# Nanobody swaps against a 4a-hydroxytetrahydrobiopterin dehydratase

The target was 4a-hydroxytetrahydrobiopterin dehydratase from Candidatus Amesbacteria, possibly a single domain of it.

Target sequence: MVDDWKPEKGKLVRELILEDFDAAVKLVNRIAVIAGELDHHPDIRIYDYKKLRIELYSHKEKRVTEKDWELAQRIEELLQFNGGQVKA

Starting nanobody, numbered sequentially along the chain: QVQLQESGGGLVQAGSSLRLACAATGSILGFGLVGWYRQAPGKQRGMVAIIDSRGSTNYADSVKGRFTISRDNAKNTVYLQMNSLKPEDTATYYCHAEEFTRYGNSVRIYEYWGQGTQVTVSS

All structures and outcomes here were predicted by computation, and none rests on a binding measurement.

## The CDR3 contact surface

Round 1 made the binder swaps Gly30Pro/Phe100Leu/Thr101Val. In CDR3, Phe100 lay against target Lys26, Leu27, Arg30 and Leu78, while Thr101 and CDR1's Gly30 made little contact. The prediction was essentially unchanged, and the starting design remained the parent sequence. Leu100 kept only Arg30 of those partners but added target Leu79 and a backbone hydrogen bond to target Gln80, perhaps an even trade.

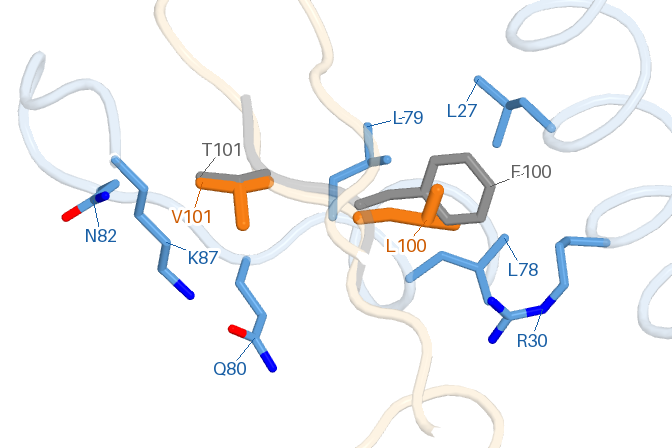
Phe100Leu/Thr101Val near target Leu27, Arg30, Leu79 and Asn82, with old side chains gray, new ones orange and target residues blue. Each close-up shows one of several predicted models, with close polar atoms joined by dashes; the text follows the consensus of the predictions, so the two can differ.

Round 2 tested Val107Ile in CDR3, where valine nestled against target Leu16, Leu18 and Leu79 and paired its backbone with Ile17. A predicted loss followed, and the swap was dropped. Isoleucine kept the same contacts, so they do not explain the result, although the space may be tight.

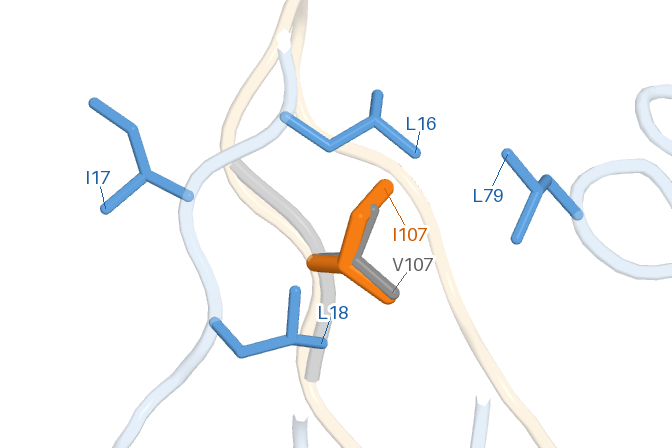
Val107Ile among target Leu16, Ile17, Leu18 and Leu79.

Round 3 introduced Phe100Trp alone, at the ring resting on target Lys26, Leu27, Arg30 and Leu78. It gave a predicted gain and entered the parent sequence. Tryptophan held all four partners and also reached Leu79, probably covering more of this largely nonpolar patch.

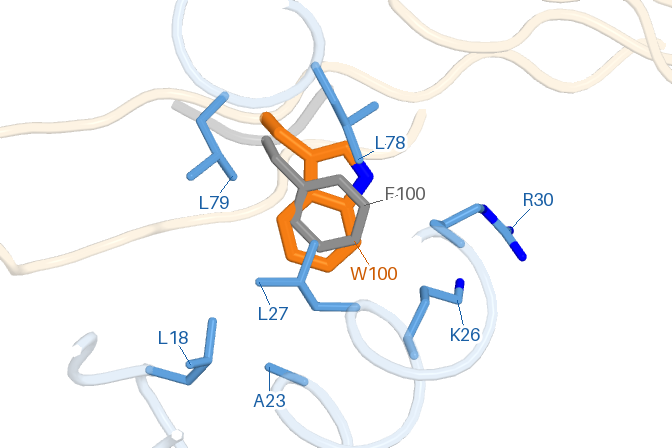
Phe100Trp beside target Lys26, Leu27, Arg30, Leu78 and Leu79.

## The target strand and neighbouring helices

Round 4 combined Ser56Asp/Asn105Arg. Ser56 in CDR2 hydrogen-bonded to target Glu37, and Asn105 in CDR3 to target Arg14 and the Ile17 backbone. The pair was discarded after a large predicted loss. Asp56 formed a salt bridge with target Arg74 but sat near Glu37, and Arg105 lost the Arg14 bond. Repulsion between like charges may have contributed at either site.

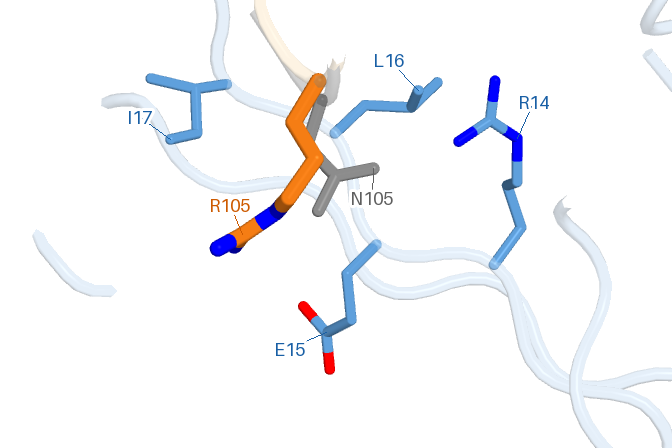
Asn105Arg along target Arg14, Glu15, Leu16 and Ile17.

Round 5 applied Val107Met to the valine lying among target Leu16, Leu18 and Leu79. The predicted loss was large, and valine stayed. No reliable binding arrangement emerged, so contacts could not be read. Together with isoleucine, this suggested little room for anything bigger than valine.

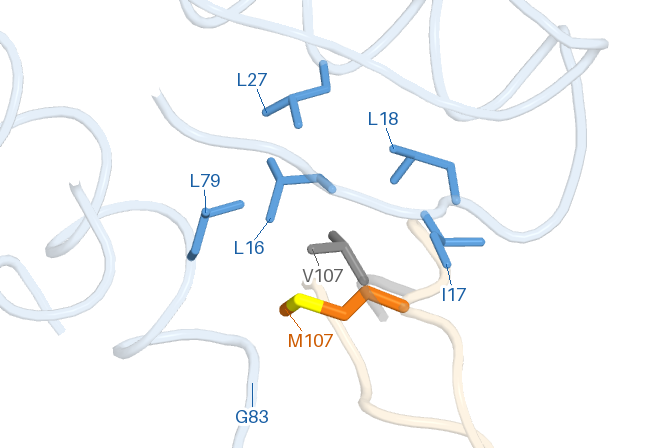
Val107Met near target Leu16, Leu18, Leu27 and Leu79.

Round 6 tried Leu29Arg/Glu98Tyr/Arg108Lys. Leu29 in CDR1 grazed target Phe81, while CDR3's Glu98 and Arg108 formed salt bridges with target Arg30 and Glu19, respectively. A large predicted loss ruled out the set. The complex could not be modelled with confidence, and removal of the Glu98 charge was only one possible cause.

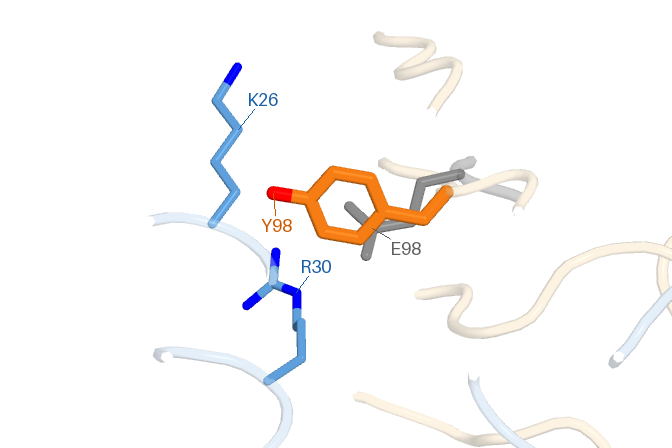
Glu98Tyr beside target Lys26 and Arg30.

Round 7 brought together Gly30Ser/Arg54Gly/Trp100Ile. Gly30 hardly met the target, CDR2's Arg54 leaned on target Arg74, and Trp100 covered its nonpolar patch. The set produced a predicted loss and was not kept. Gly54 had no stable contact and Ile100 missed target Lys26. The reduced coverage may have mattered, but no swap was isolated.

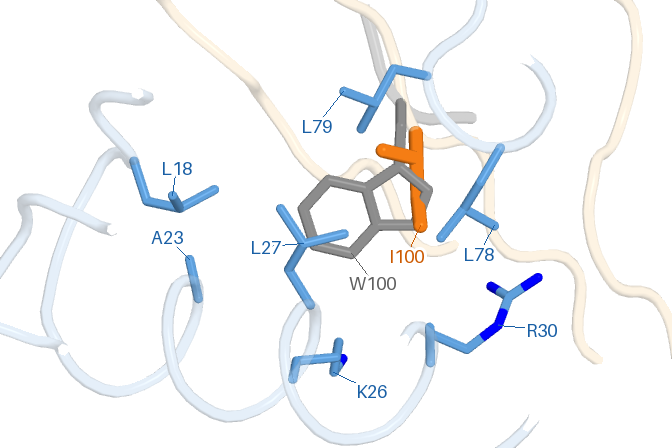
Trp100Ile near target Lys26, Leu27, Arg30, Leu78 and Leu79.

## Around target Arg30 and Arg14

Round 8 paired Leu33Val/Asp52Thr. Leu33 in CDR1 rested on target Arg30, and Asp52 in CDR2 lay close to the similarly charged target Glu37. With a predicted gain, both joined the parent sequence. Binder Val33 still touched Arg30, which acquired a hydrogen bond from binder Tyr37 and packing from Ile50. Binder Ser56 also bonded to target Arg74. Charge relief and a closer fit were both plausible, and the swaps could not be credited separately.

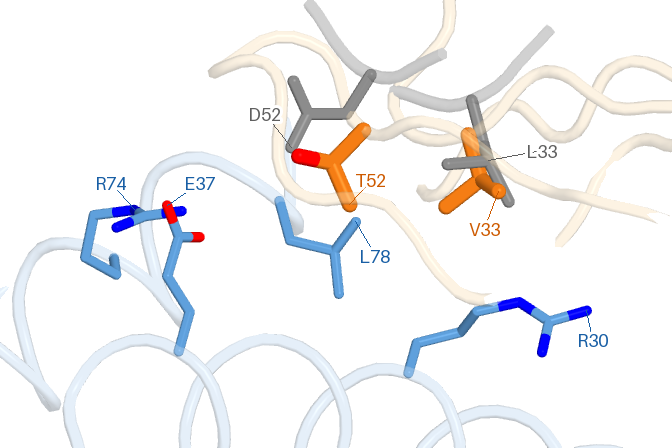
Leu33Val/Asp52Thr near target Arg30, Glu37, Arg74 and Leu78.

Round 9 examined Thr57Asn/Arg102Pro/Asn105Ser. Thr57 in CDR2 brushed target Val33, and Asn105 bonded to target Arg14. Arg102 in CDR3 formed salt bridges with target Asp4 and Glu76, lay on Leu79 and Phe81, and made backbone bonds to Gln80 and Asn82. The outcome was a predicted loss, so the parent sequence stood. Proline, which has no backbone NH, shed nearly all of these contacts, and Ser105 lost the Arg14 bond. Either could have been responsible.

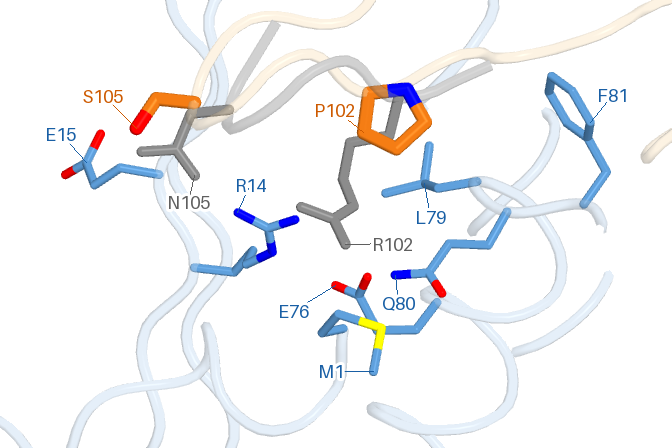
Arg102Pro/Asn105Ser near target Arg14, Glu76, Leu79, Gln80 and Phe81.

Round 10 made the binder swaps Val33Trp/Tyr112Leu, replacing a valine on target Arg30 and a CDR3 tyrosine that skimmed target Lys87. Neither gain nor loss was predicted, and the pair was left out. Trp33 spread onto target Val33, Ile34 and Leu78, but binder Ile50 and Asn58 lost their packing, which may have cancelled the benefit.

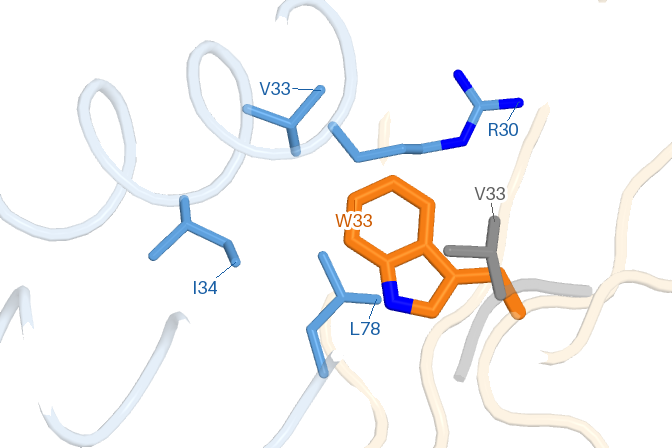
Binder Val33Trp against target Arg30, Val33, Ile34 and Leu78.

Round 11 tested Ile50Gln/Asn105Leu. Ile50 in CDR2 pressed on target Arg30, and Asn105 bonded to target Arg14. The predicted loss was large, and neither was retained. Gln50 scarcely reached Arg30, while Leu105 kept its backbone bond to target Ile17 but lost Arg14. That bond had disappeared with every replacement of Asn105, suggesting that it mattered, though each came with other swaps.

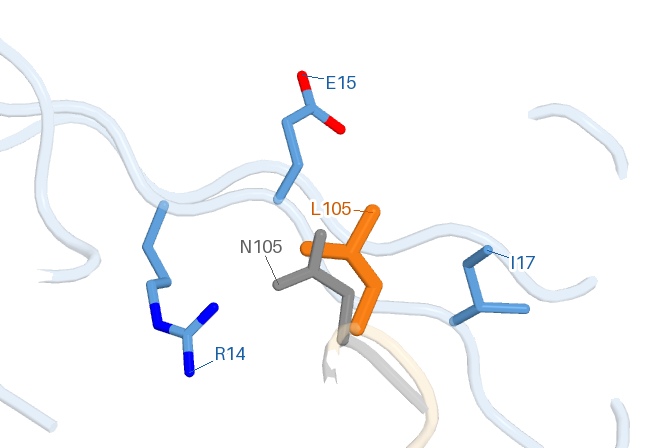
Asn105Leu beside target Arg14, Glu15 and Ile17.

## The target segment from Arg74 to Asn82

Round 12 introduced Val34Met/Ser53Asn/Arg102Lys. Val34 in CDR1 and Ser53 in CDR2 had no lasting target contact. Arg102 bridged to target Asp4 and Glu76 but also lay near the positive Arg14. A predicted gain carried all three into the parent sequence. Asn53 hydrogen-bonded to the target Glu77 backbone, and binder Thr52 settled onto target Leu78. Lys102 kept Glu76 and its backbone bonds, no longer approaching Asp4 or Arg14, and Met34 made no contact. Closer CDR2 contact was one possible explanation.

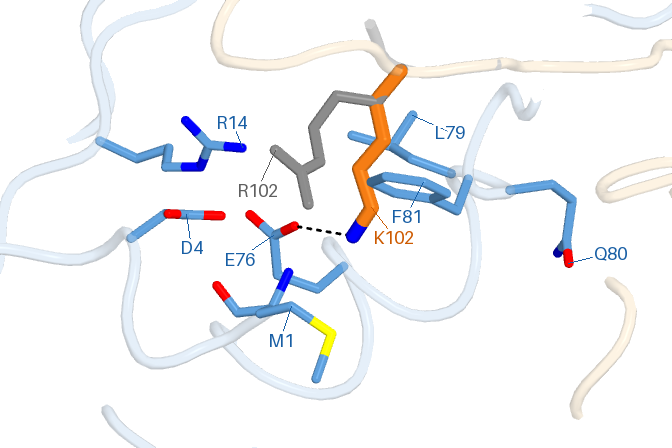
Arg102Lys near target Asp4, Arg14, Glu76, Leu79 and Phe81.

Round 13 tried Thr52Ser/Ser56Gly/Gly104Ala. Thr52 touched target Leu78, Ser56 bonded to target Glu37 and Arg74, and CDR3's Gly104 grazed target Arg14. This set was rejected on a predicted loss. Ser52 and the Gly56 backbone bonded to Glu37, but their predecessors' Leu78 and Arg74 contacts vanished, as did the Asn53 bond. CDR2 may have been seated less well.

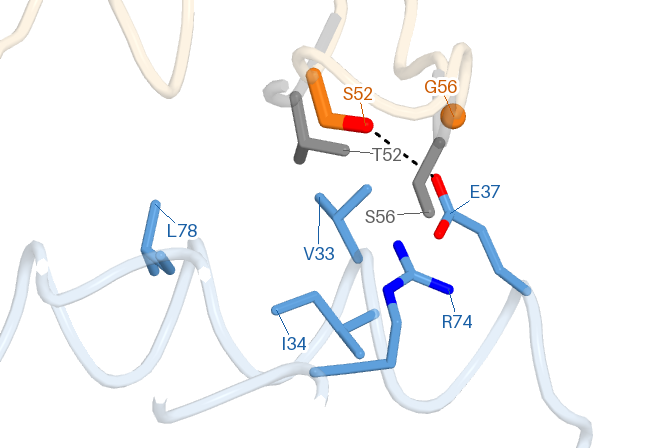
Thr52Ser/Ser56Gly near target Ile34, Glu37, Arg74 and Leu78.

Round 14 applied Lys102Ile to the lysine that bridged to target Glu76 and lay over Leu79 and Phe81. The prediction held level, and lysine stayed. Isoleucine lost the salt bridge but preserved Leu79 packing and the backbone bonds to Gln80 and Asn82, suggesting that these counted for more than charge.

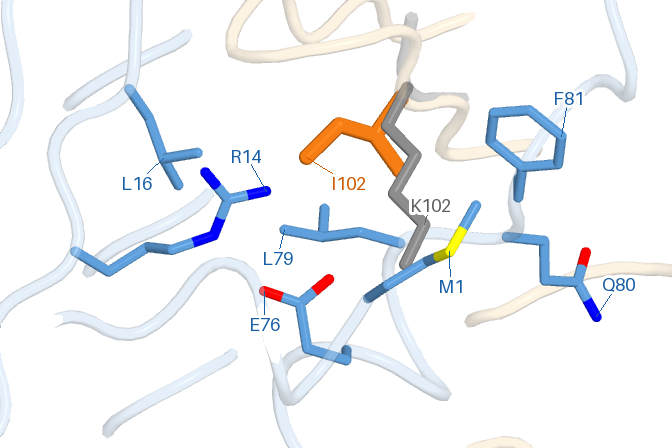
Lys102Ile near target Glu76, Leu79, Gln80 and Phe81.

Round 15 combined Trp100Ile/Lys102Arg, at the ring spanning target Lys26, Leu27, Arg30, Leu78 and Leu79 and the lysine paired with target Glu76. No clear change was predicted, and the pair was not adopted. Ile100 packed only against Leu78 but kept a backbone bond to Gln80. Arg102 regained target Asp4, and binder Glu98 bridged to target Lys26, possibly compensating for the smaller side chain.

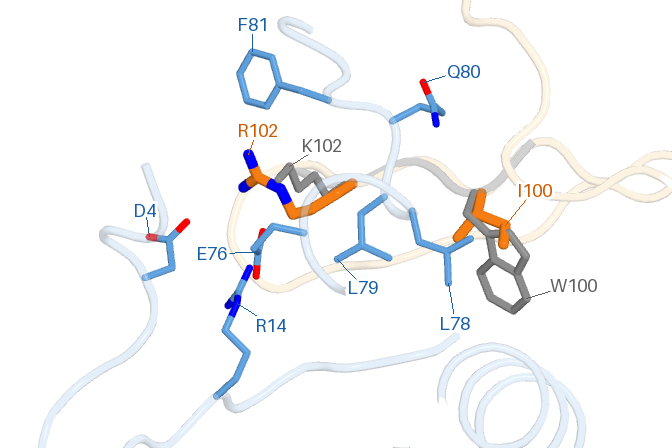
Trp100Ile/Lys102Arg near target Asp4, Glu76, Leu78, Leu79 and Gln80.

## The target helix from Lys26 to Glu37

Round 16 made the binder swaps Leu29Ile/Val33Asp/Ile109Leu, at residues resting on target Gln80, Arg30 and Lys26, respectively. A large predicted loss eliminated the set. Ile29 shifted to target Asn82, and Leu109 kept Lys26. Asp33 formed a salt bridge with Arg30, yet binder Ile50, Thr52 and Asn53 lost their contacts. A charge may have been costly where nonpolar side chains had fitted, although this swap was not isolated.

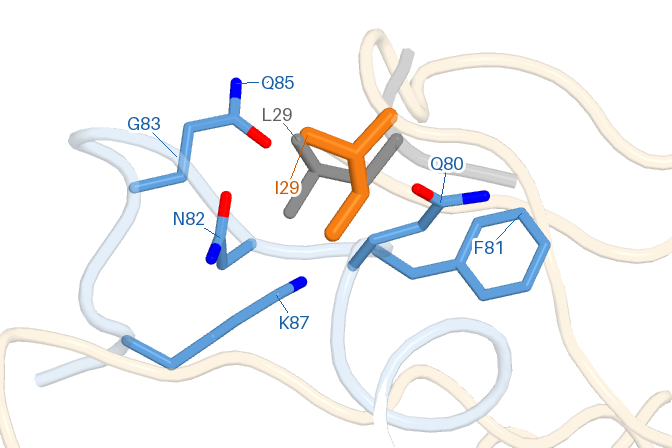
Leu29Ile near target Gln80, Phe81 and Asn82.

Round 17 tested Ile50Val, shortening a side chain that lay on target Arg30. The predicted effect was negligible, and isoleucine remained. Valine made only glancing contact, but binder Tyr37 recovered its hydrogen bond to Arg30, which may have offset this.

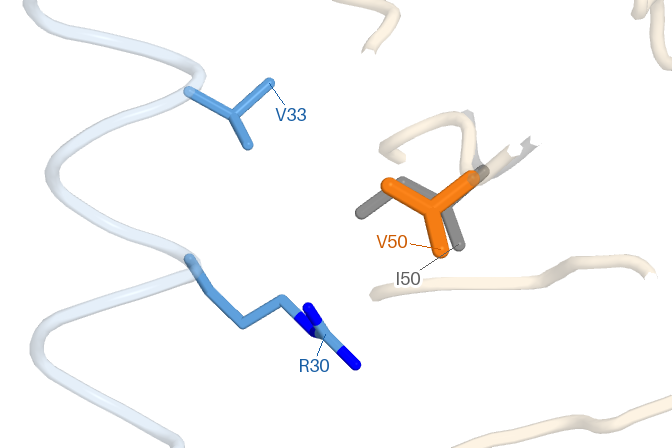
Ile50Val beside target Arg30 and Val33.

Round 18 examined Arg54Gly/Ser56Ala/Arg108Lys. Arg54 and Arg108 formed salt bridges with target Glu77 and Glu19, respectively, and Ser56 bonded to target Glu37 and Arg74. The result was a predicted tie, leaving the parent sequence in place. Both bridges disappeared, but Gly54 bonded to Arg74 through its backbone. Ala56 did likewise with Glu37 and packed against target Val33 and Ile34. These contacts apparently substituted for the lost ones.

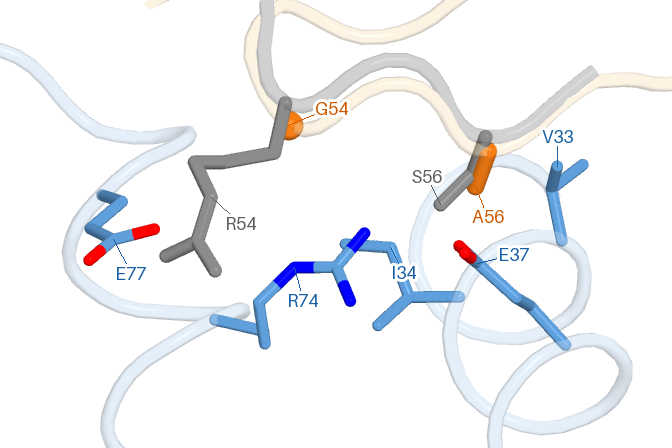
Arg54Gly/Ser56Ala near target Val33, Ile34, Glu37, Arg74 and Glu77.

Round 19 paired Val33Met/Ser56Asn, altering the binder valine on target Arg30 and the serine between target Glu37 and Arg74. A predicted loss resulted, and both were dropped. Met33 kept Arg30 and Asn56 kept Glu37, but the Arg74 bond was lost, along with packing by binder Ile50 and Thr52. Since tryptophan had been tolerated at position 33, crowding at 56 seemed the likelier cause.

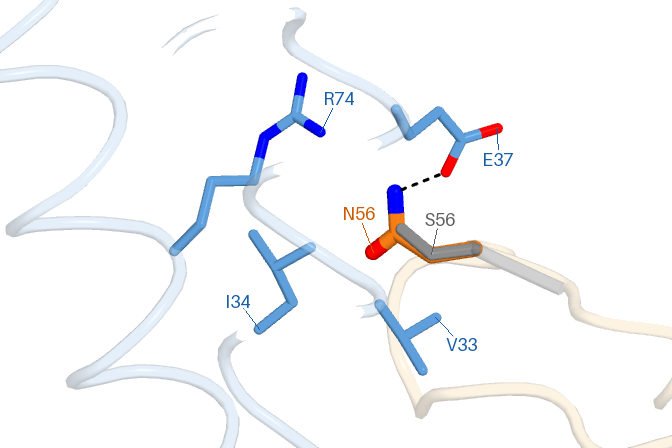
Ser56Asn near target Val33, Ile34, Glu37 and Arg74.

## The complete interface

The best design came from round 12 and carried Leu33Val/Val34Met/Asp52Thr/Ser53Asn/Phe100Trp/Arg102Lys. It showed a large predicted gain over the start, with a confidently modelled interface.

Final sequence: QVQLQESGGGLVQAGSSLRLACAATGSILGFGVMGWYRQAPGKQRGMVAIITNRGSTNYADSVKGRFTISRDNAKNTVYLQMNSLKPEDTATYYCHAEEWTKYGNSVRIYEYWGQGTQVTVSS

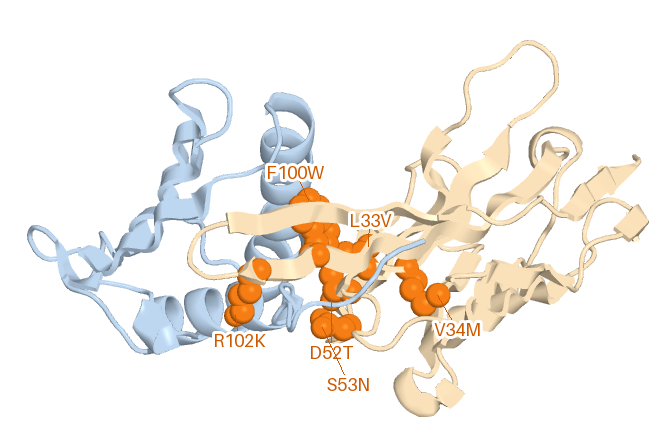
The whole final complex, with the target pale blue, the binder pale orange and side chains that differ from the start as orange spheres.

The predictions favored nonpolar coverage of the target's leucines, supported by backbone hydrogen bonds. At binder position 100, tryptophan was preferred over phenylalanine for the patch around target Leu27, Leu78 and Leu79, although isoleucine was tolerated in one combination. Position 107 favored valine against target Leu16 and Leu18. Position 102 accepted lysine, arginine or isoleucine, all of which kept backbone bonds to target Gln80 and Asn82. Asparagine appeared best at 105, facing target Arg14.

Around target Arg30, the predictions favored nonpolar binder residues at 33 and 50, with Glu98 supplying the countercharge. In CDR2, they favored neutral Thr52, Asn53 near the target Glu77 backbone, and serine or alanine at 56, though these preferences came from combined swaps.

The clearest thing to avoid was a larger side chain at binder position 107. With less certainty, the predictions also disfavored proline at 102, aspartate at 33, acidic residues near target Glu37, and replacement of binder Glu98 or Asn105.